# Nanobody variants against a RelE/ParE family toxin

The nanobody covers a surface formed by the N-terminal strand and adjoining helices of its target, a type II toxin-antitoxin system RelE/ParE family toxin from Actinomycetes. This surface mixes hydrophobic side chains with charged ones. All structures here are computed, and each outcome reflects a predicted interface score rather than a measured affinity.

Target sequence: MVWKIEYSPRVVKAFKKDLDHEIVRRMVAKLEEAAALDDPTEMAKPMQGGLKGLWSYRIAGGYRVIADVQPDRLVILAVDAGPRRSVYER

Starting nanobody: QWQLVESGGGLVQAGGSLRLSCTASGFALYLLHVGWYRQTAGNEREWVAWIKRDGSTNYADSVKGRFTISRDNAKNTVYLQMNSLKPEDTAVYYCAAAFNGNRGPDDIDFWGQGTPVTVSS

Here is the predicted structure of the unmutated complex.
Amino acid sequence: MVWKIEYSPRVVKAFKKDLDHEIVRRMVAKLEEAAALDDPTEMAKPMQGGLKGLWSYRIAGGYRVIADVQPDRLVILAVDAGPRRSVYER
Amino acid sequence: QWQLVESGGGLVQAGGSLRLSCTASGFALYLLHVGWYRQTAGNEREWVAWIKRDGSTNYADSVKGRFTISRDNAKNTVYLQMNSLKPEDTAVYYCAAAFNGNRGPDDIDFWGQGTPVTVSS
């Protein structure tokens, strides 16, 4: 299987303006590791409550990427990214 | 902080060759899909060639067989080898990079300054 990674406009903005280059590098690398799996959610934790159906990827340094993993399209869509506190408080 | 810098443009006779370079500074180019657009006066930027993060390449029909895109991650650089140049290839050539790939100029995240190429008959 060949999973593709996509980034929402919100995440692209965070990558360009809000996040240090080293953190962006780690986030991209984490999603590439996930995309190499038959099931990318094996490396993630399920979100709860109002974010049910989404997945959280842990990034070193207290950061997260929130993704919509879409098996019908073979797409991992990053929908939010940032420090753990900011991605949960939306 | 994120910059793309082109070089290698100039004046060349029809049938000749040029190699354009695009070097990234402030970030690692392998994080992105990268390619080239070109623009003539009064027109929108036209896609030329694209190299994805996985190394796969795509070309506009007008340049297939004549242009080759490649990347050298160790030098943080993408190249466009342009052979068999025609006067119609005259344009300003822009390096372009995107997190999501080439969906048109509005989806490009970073642009270079442009390097002019003139092909004389």

Numbering runs sequentially along each chain, without an antibody scheme. Residues belong to the binder unless marked as the target's.

In the starting model, framework Trp2 and CDR1 Phe27 rest against target His21, while Leu31 meets target Arg25 and Val28. CDR2 Arg53 pairs with target Glu32. CDR3 spans the target's strand at Glu6 and Tyr7 and its helical residues Val12, Phe15 and Lys16.

## p.Asp54Arg and p.Gly101Asp

With p.Asp54Arg in CDR2 and p.Gly101Asp in CDR3, computed binding goes up sharply from the start. Neither original residue has a steady target contact. Arg54 now forms a salt bridge with target Glu32 and a hydrogen bond to the backbone of target Trp3, while Asp101 grazes target Lys4.

Both new charges complement their neighbours, but this mutant cannot separate their contributions. It becomes the best design so far, and both swaps carry forward.

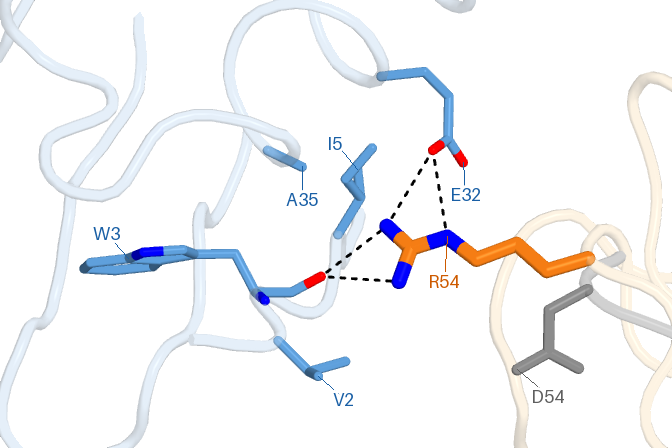
The p.Asp54Arg swap, with the old side chain in gray, the new in orange, and target residues including Trp3 and Glu32 in blue. Dashes in these pictures mark polar contacts in a single prediction; some don't hold up in repeat predictions, and the text doesn't count them.

## p.Asp109Leu

The CDR3 mutant p.Asp109Leu is far inferior by the score to the best design so far. Asp109 makes a backbone hydrogen bond to target Lys16, whereas leucine only brushes target Val12 and Lys16. The bond from Arg54 to target Trp3 also disappears. Removing a negative charge near the lysine may add to the cost.

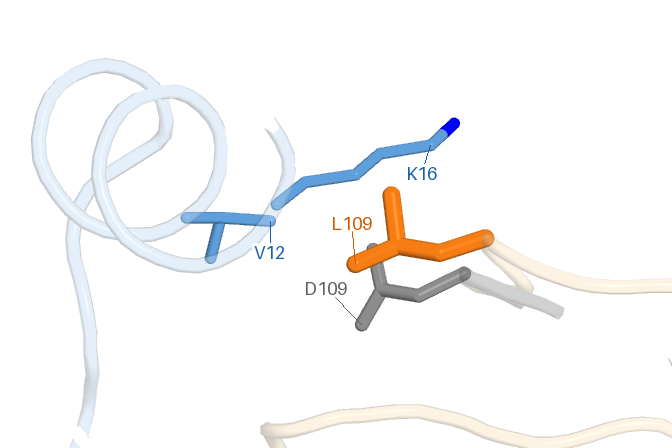
The p.Asp109Leu swap beside target Val12 and Lys16.

## p.Ala98Gly and p.Phe110Tyr

Combining p.Ala98Gly and p.Phe110Tyr in CDR3 sends computed binding down. Position 98 has no stable target contact in either form, and both rings at 110 lie against target Lys16. The contacts do not explain the decline, and neither swap is kept.

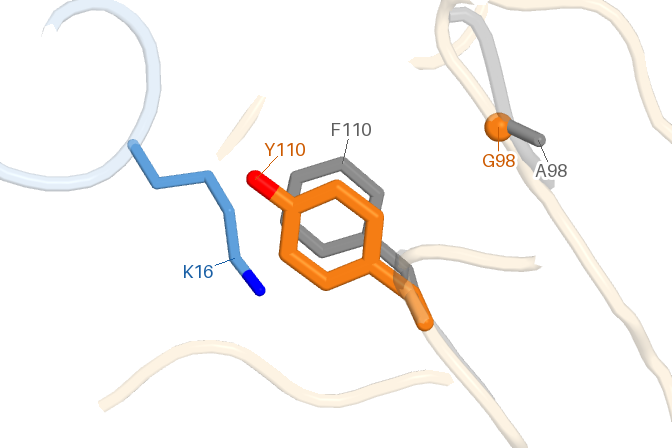
The p.Ala98Gly and p.Phe110Tyr swaps with target Lys16.

## p.Leu31Lys

The CDR1 swap p.Leu31Lys gives a mutant that is far inferior by the score. Leucine sits against target Arg25 and Val28, but with lysine the nanobody takes a different pose, in which Lys31 forms a salt bridge with target Asp68. A positive charge probably suits neither the valine nor the arginine at the original site.

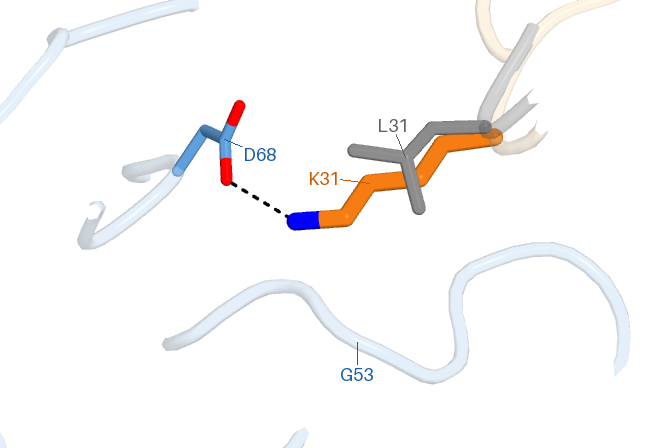
The p.Leu31Lys swap near target Gly53 and Asp68, with the old binder laid onto the new pose.

## p.Phe99Trp

With p.Phe99Trp in CDR3, computed binding goes down. Phenylalanine nestles among target Tyr7, Val12 and Phe15. Tryptophan keeps the latter two but trades target Tyr7 for Val24, and Asp109 loses its backbone bond to target Lys16. The larger ring may displace the loop.

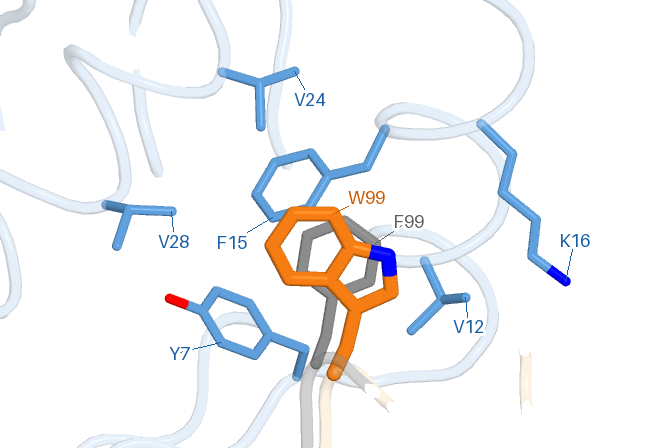
The p.Phe99Trp swap among target Tyr7, Val12, Phe15 and Val24.

## p.Arg54Ala and p.Phe110Gln

The double mutant p.Arg54Ala with p.Phe110Gln is inferior by the score. Alanine gives up the links to target Trp3 and Glu32, and glutamine loses the ring's contact with target Lys16. New packing of Trp2 against target Lys16 and of Asn100 against target Glu6 apparently fails to compensate. Either swap, or both, could be responsible.

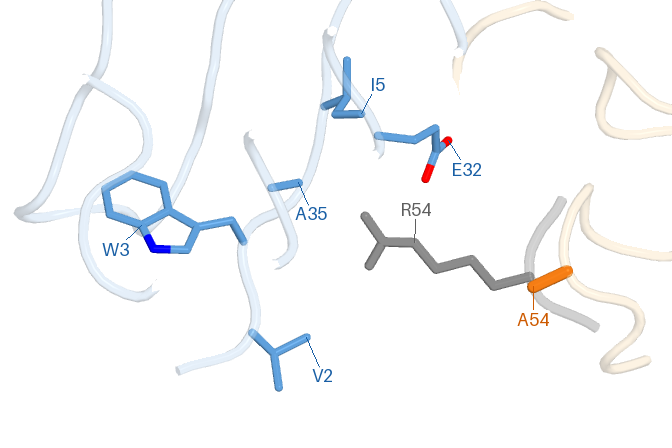
The p.Arg54Ala swap near target Trp3 and Glu32.

## p.Phe99Tyr

When p.Phe99Tyr adds a hydroxyl to the ring, computed binding goes down steeply. The pose shifts, and the ring retains target Tyr7 and Phe15 but exchanges target Val12 for Val24. Gly26 loses its backbone hydrogen bond to target His21, and Phe110 leaves target Lys16. A polar group is probably hard to accommodate in this hydrophobic patch.

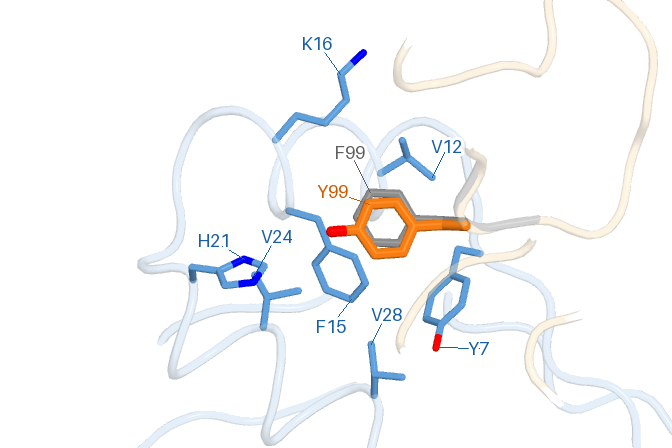
The p.Phe99Tyr swap with target Tyr7, Val12, Phe15, His21 and Val24.

## p.Phe27Thr

The CDR1 swap p.Phe27Thr leaves computed binding essentially unchanged. In the best design so far, Phe27 only skims target His21, and threonine does the same. The ring appears to contribute little, but the swap offers no gain and is not kept.

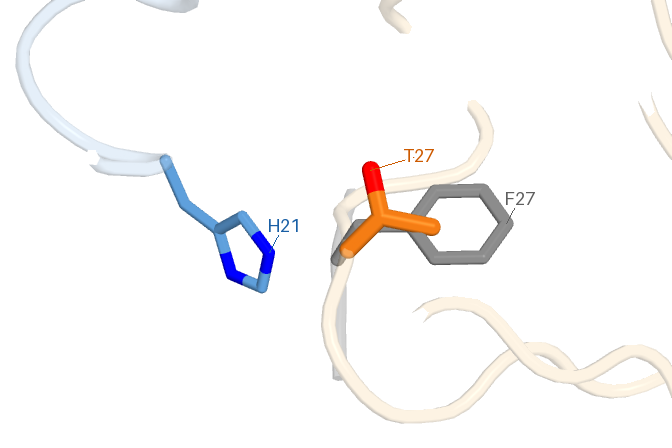
The p.Phe27Thr swap beside target His21.

## p.Asp109Tyr

Mutant p.Asp109Tyr is inferior by the score, and by a wide margin. Tyrosine preserves the backbone bond to target Lys16 and adds packing against target Val12 and Lys16, but Arg54 loses its bond to target Trp3. The backbone bond at 109 is thus not sufficient, which suggests that aspartate's charge or small size matters.

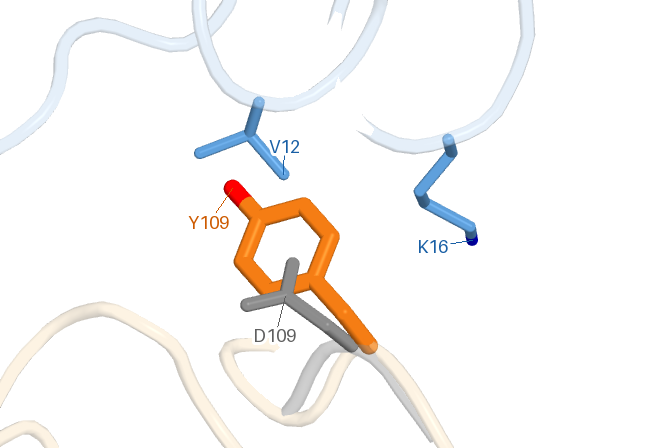
The p.Asp109Tyr swap with target Val12 and Lys16.

## p.Arg53Lys and p.Arg54Met

Together, p.Arg53Lys and p.Arg54Met bring computed binding down. Lys53 keeps the salt bridge to target Glu32 but lacks arginine's packing against target Val28 and Glu32. Met54 holds neither target Trp3 nor Glu32. Both mutants that remove Arg54 therefore fall behind, although each carries a second swap that may share the cost.

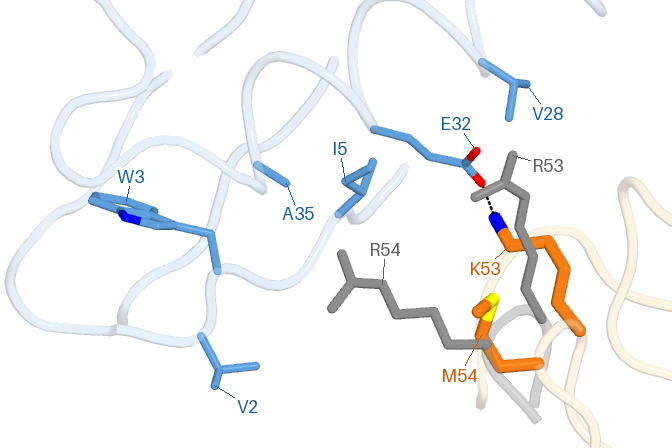
The p.Arg53Lys and p.Arg54Met swaps near target Trp3, Val28 and Glu32.

## p.Asp109Met

For p.Asp109Met, computed binding goes down sharply. Whereas aspartate makes its backbone bond to target Lys16, this mutant cannot be placed reliably on the target, so there are no new contacts to interpret.

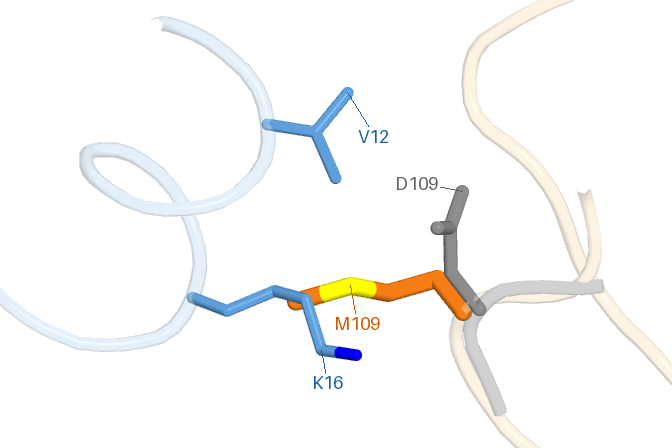
The p.Asp109Met mutant laid onto the earlier design's pose, beside target Val12 and Lys16.

## p.Asp101Tyr

The p.Asp101Tyr mutant proves far inferior by the score. Aspartate has only a glancing contact with target Lys4, and tyrosine finds no steady partner. So small a change in contacts does not explain so large a drop. Longer-range attraction to the lysine or an effect on loop shape may be involved.

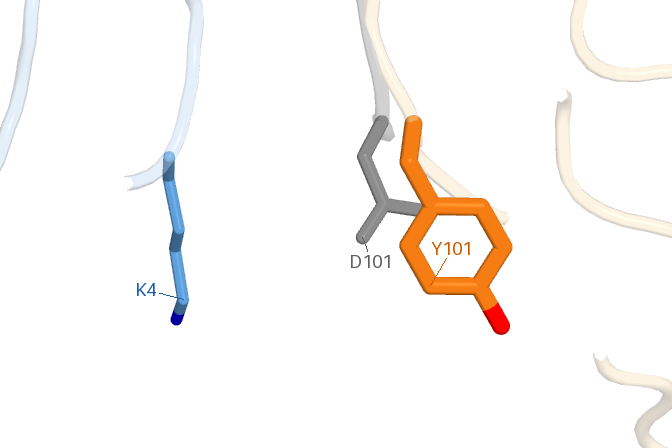
The p.Asp101Tyr swap near target Lys4.

## p.Asp109Ile

Introducing p.Asp109Ile drives computed binding far down. Isoleucine leans on target Lys16 without the backbone bond. Elsewhere, Phe99 moves from target Val12 to Val24, Phe110 loses target Lys16, and Arg54 loses its bond to target Trp3. Leucine, tyrosine, methionine and isoleucine are all larger than aspartate and uncharged, so either property could underlie their shared outcome.

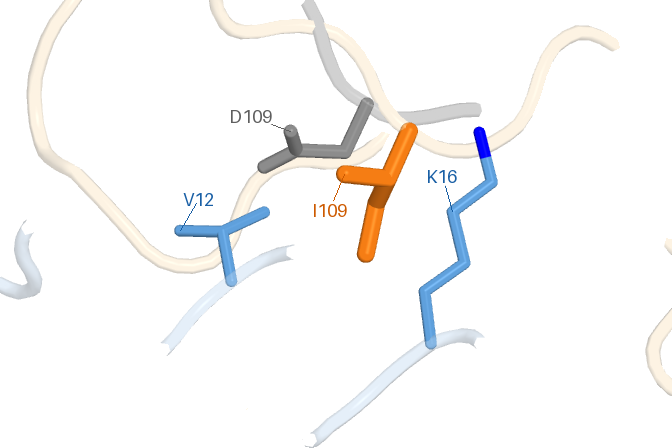
The p.Asp109Ile swap next to target Val12 and Lys16.

## p.Phe99Ile

With p.Phe99Ile, the mutant is far inferior by the score. Phenylalanine fits among target Tyr7, Val12 and Phe15, whereas the isoleucine model is too uncertain for contacts to be assigned. Together with the tryptophan and tyrosine results, this suggests that the patch favors a flat, nonpolar ring of phenylalanine's size.

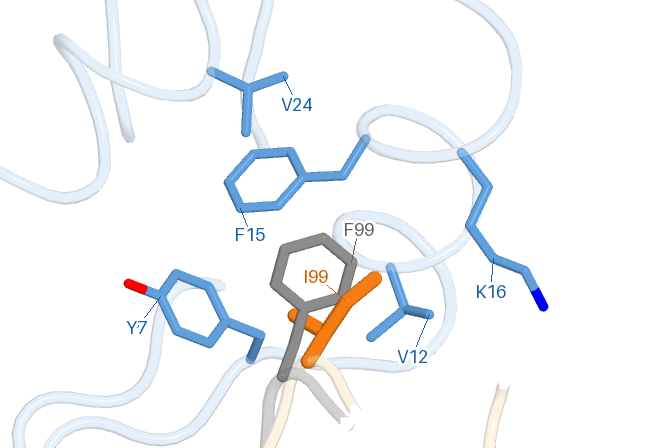
The p.Phe99Ile swap with target Tyr7, Val12 and Phe15.

## p.Gly26Tyr

The CDR1 mutant p.Gly26Tyr is superior by the score. Glycine and tyrosine both make a backbone hydrogen bond to target His21, so the contacts leave the gain unexplained. Replacing a flexible glycine may steady the loop. The swap joins Arg54 and Asp101 in the best design so far.

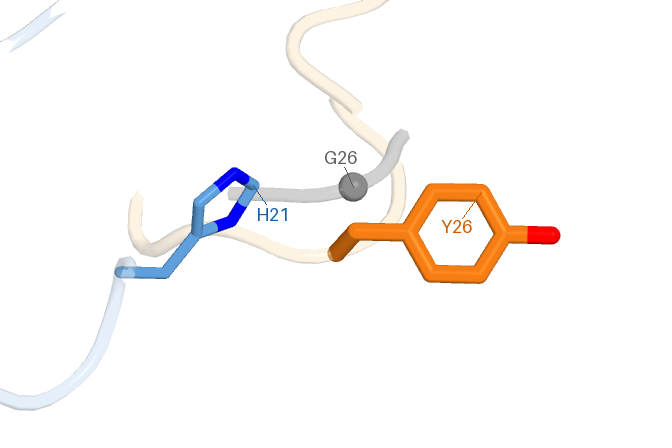
The p.Gly26Tyr swap beside target His21.

## p.Leu31Ile

Computed binding goes up with p.Leu31Ile, and the swap is kept. Both isomers lie against target Arg25 and Val28, but Tyr30 now also meets target Arg25, and Phe99 reaches target Val24. Unlike lysine, isoleucine keeps this position nonpolar, and its branch nearer the backbone may help the surrounding residues settle against the helix.

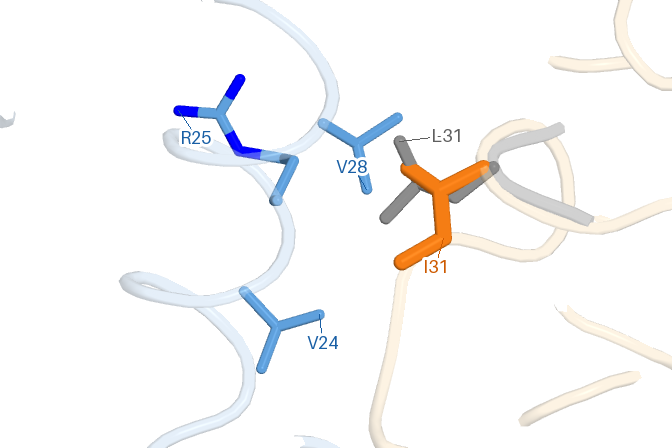
The p.Leu31Ile swap beside target Val24, Arg25 and Val28.

## The resulting design and the target's preferences

The best design overall combines p.Gly26Tyr, p.Leu31Ile, p.Asp54Arg and p.Gly101Asp. It is far superior to the start by the score, and its interface is predicted with confidence.

Final nanobody: QWQLVESGGGLVQAGGSLRLSCTASYFALYILHVGWYRQTAGNEREWVAWIKRRGSTNYADSVKGRFTISRDNAKNTVYLQMNSLKPEDTAVYYCAAAFNDNRGPDDIDFWGQGTPVTVSS

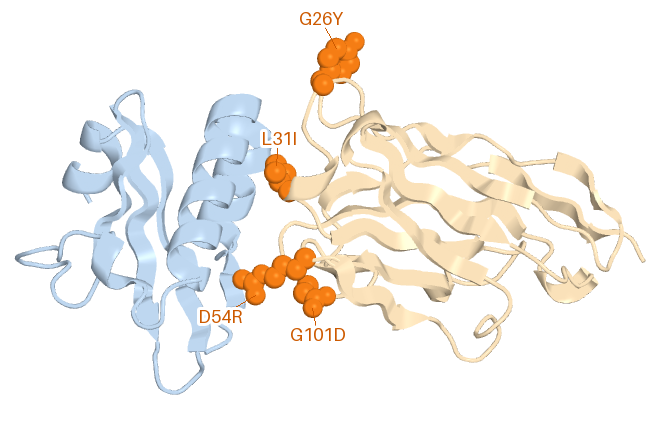
The whole final complex, with the target in pale blue, the binder in pale orange, and side chains that differ from the start as orange spheres.

The predictions favor a nonpolar centre, with phenylalanine at 99 among target Tyr7, Val12, Phe15 and Val24, and isoleucine at 31 against target Arg25 and Val28. Around it they favor complementary charges: arginines at 53 and 54 for target Glu32, and aspartates at 101 and 109 near target Lys4 and Lys16, respectively. Phe110 also covers target Lys16, although support for it and for the arginines comes only from double mutants. Beside target His21, tyrosine is preferred to glycine at 26, while 27 tolerates threonine. Trp2, Tyr30 and Asn100 add contacts whose importance is untested.

The changes to avoid, by the score, are a larger, more polar or aliphatic side chain at 99, lysine at 31, and bulky uncharged residues in place of Asp101 or Asp109.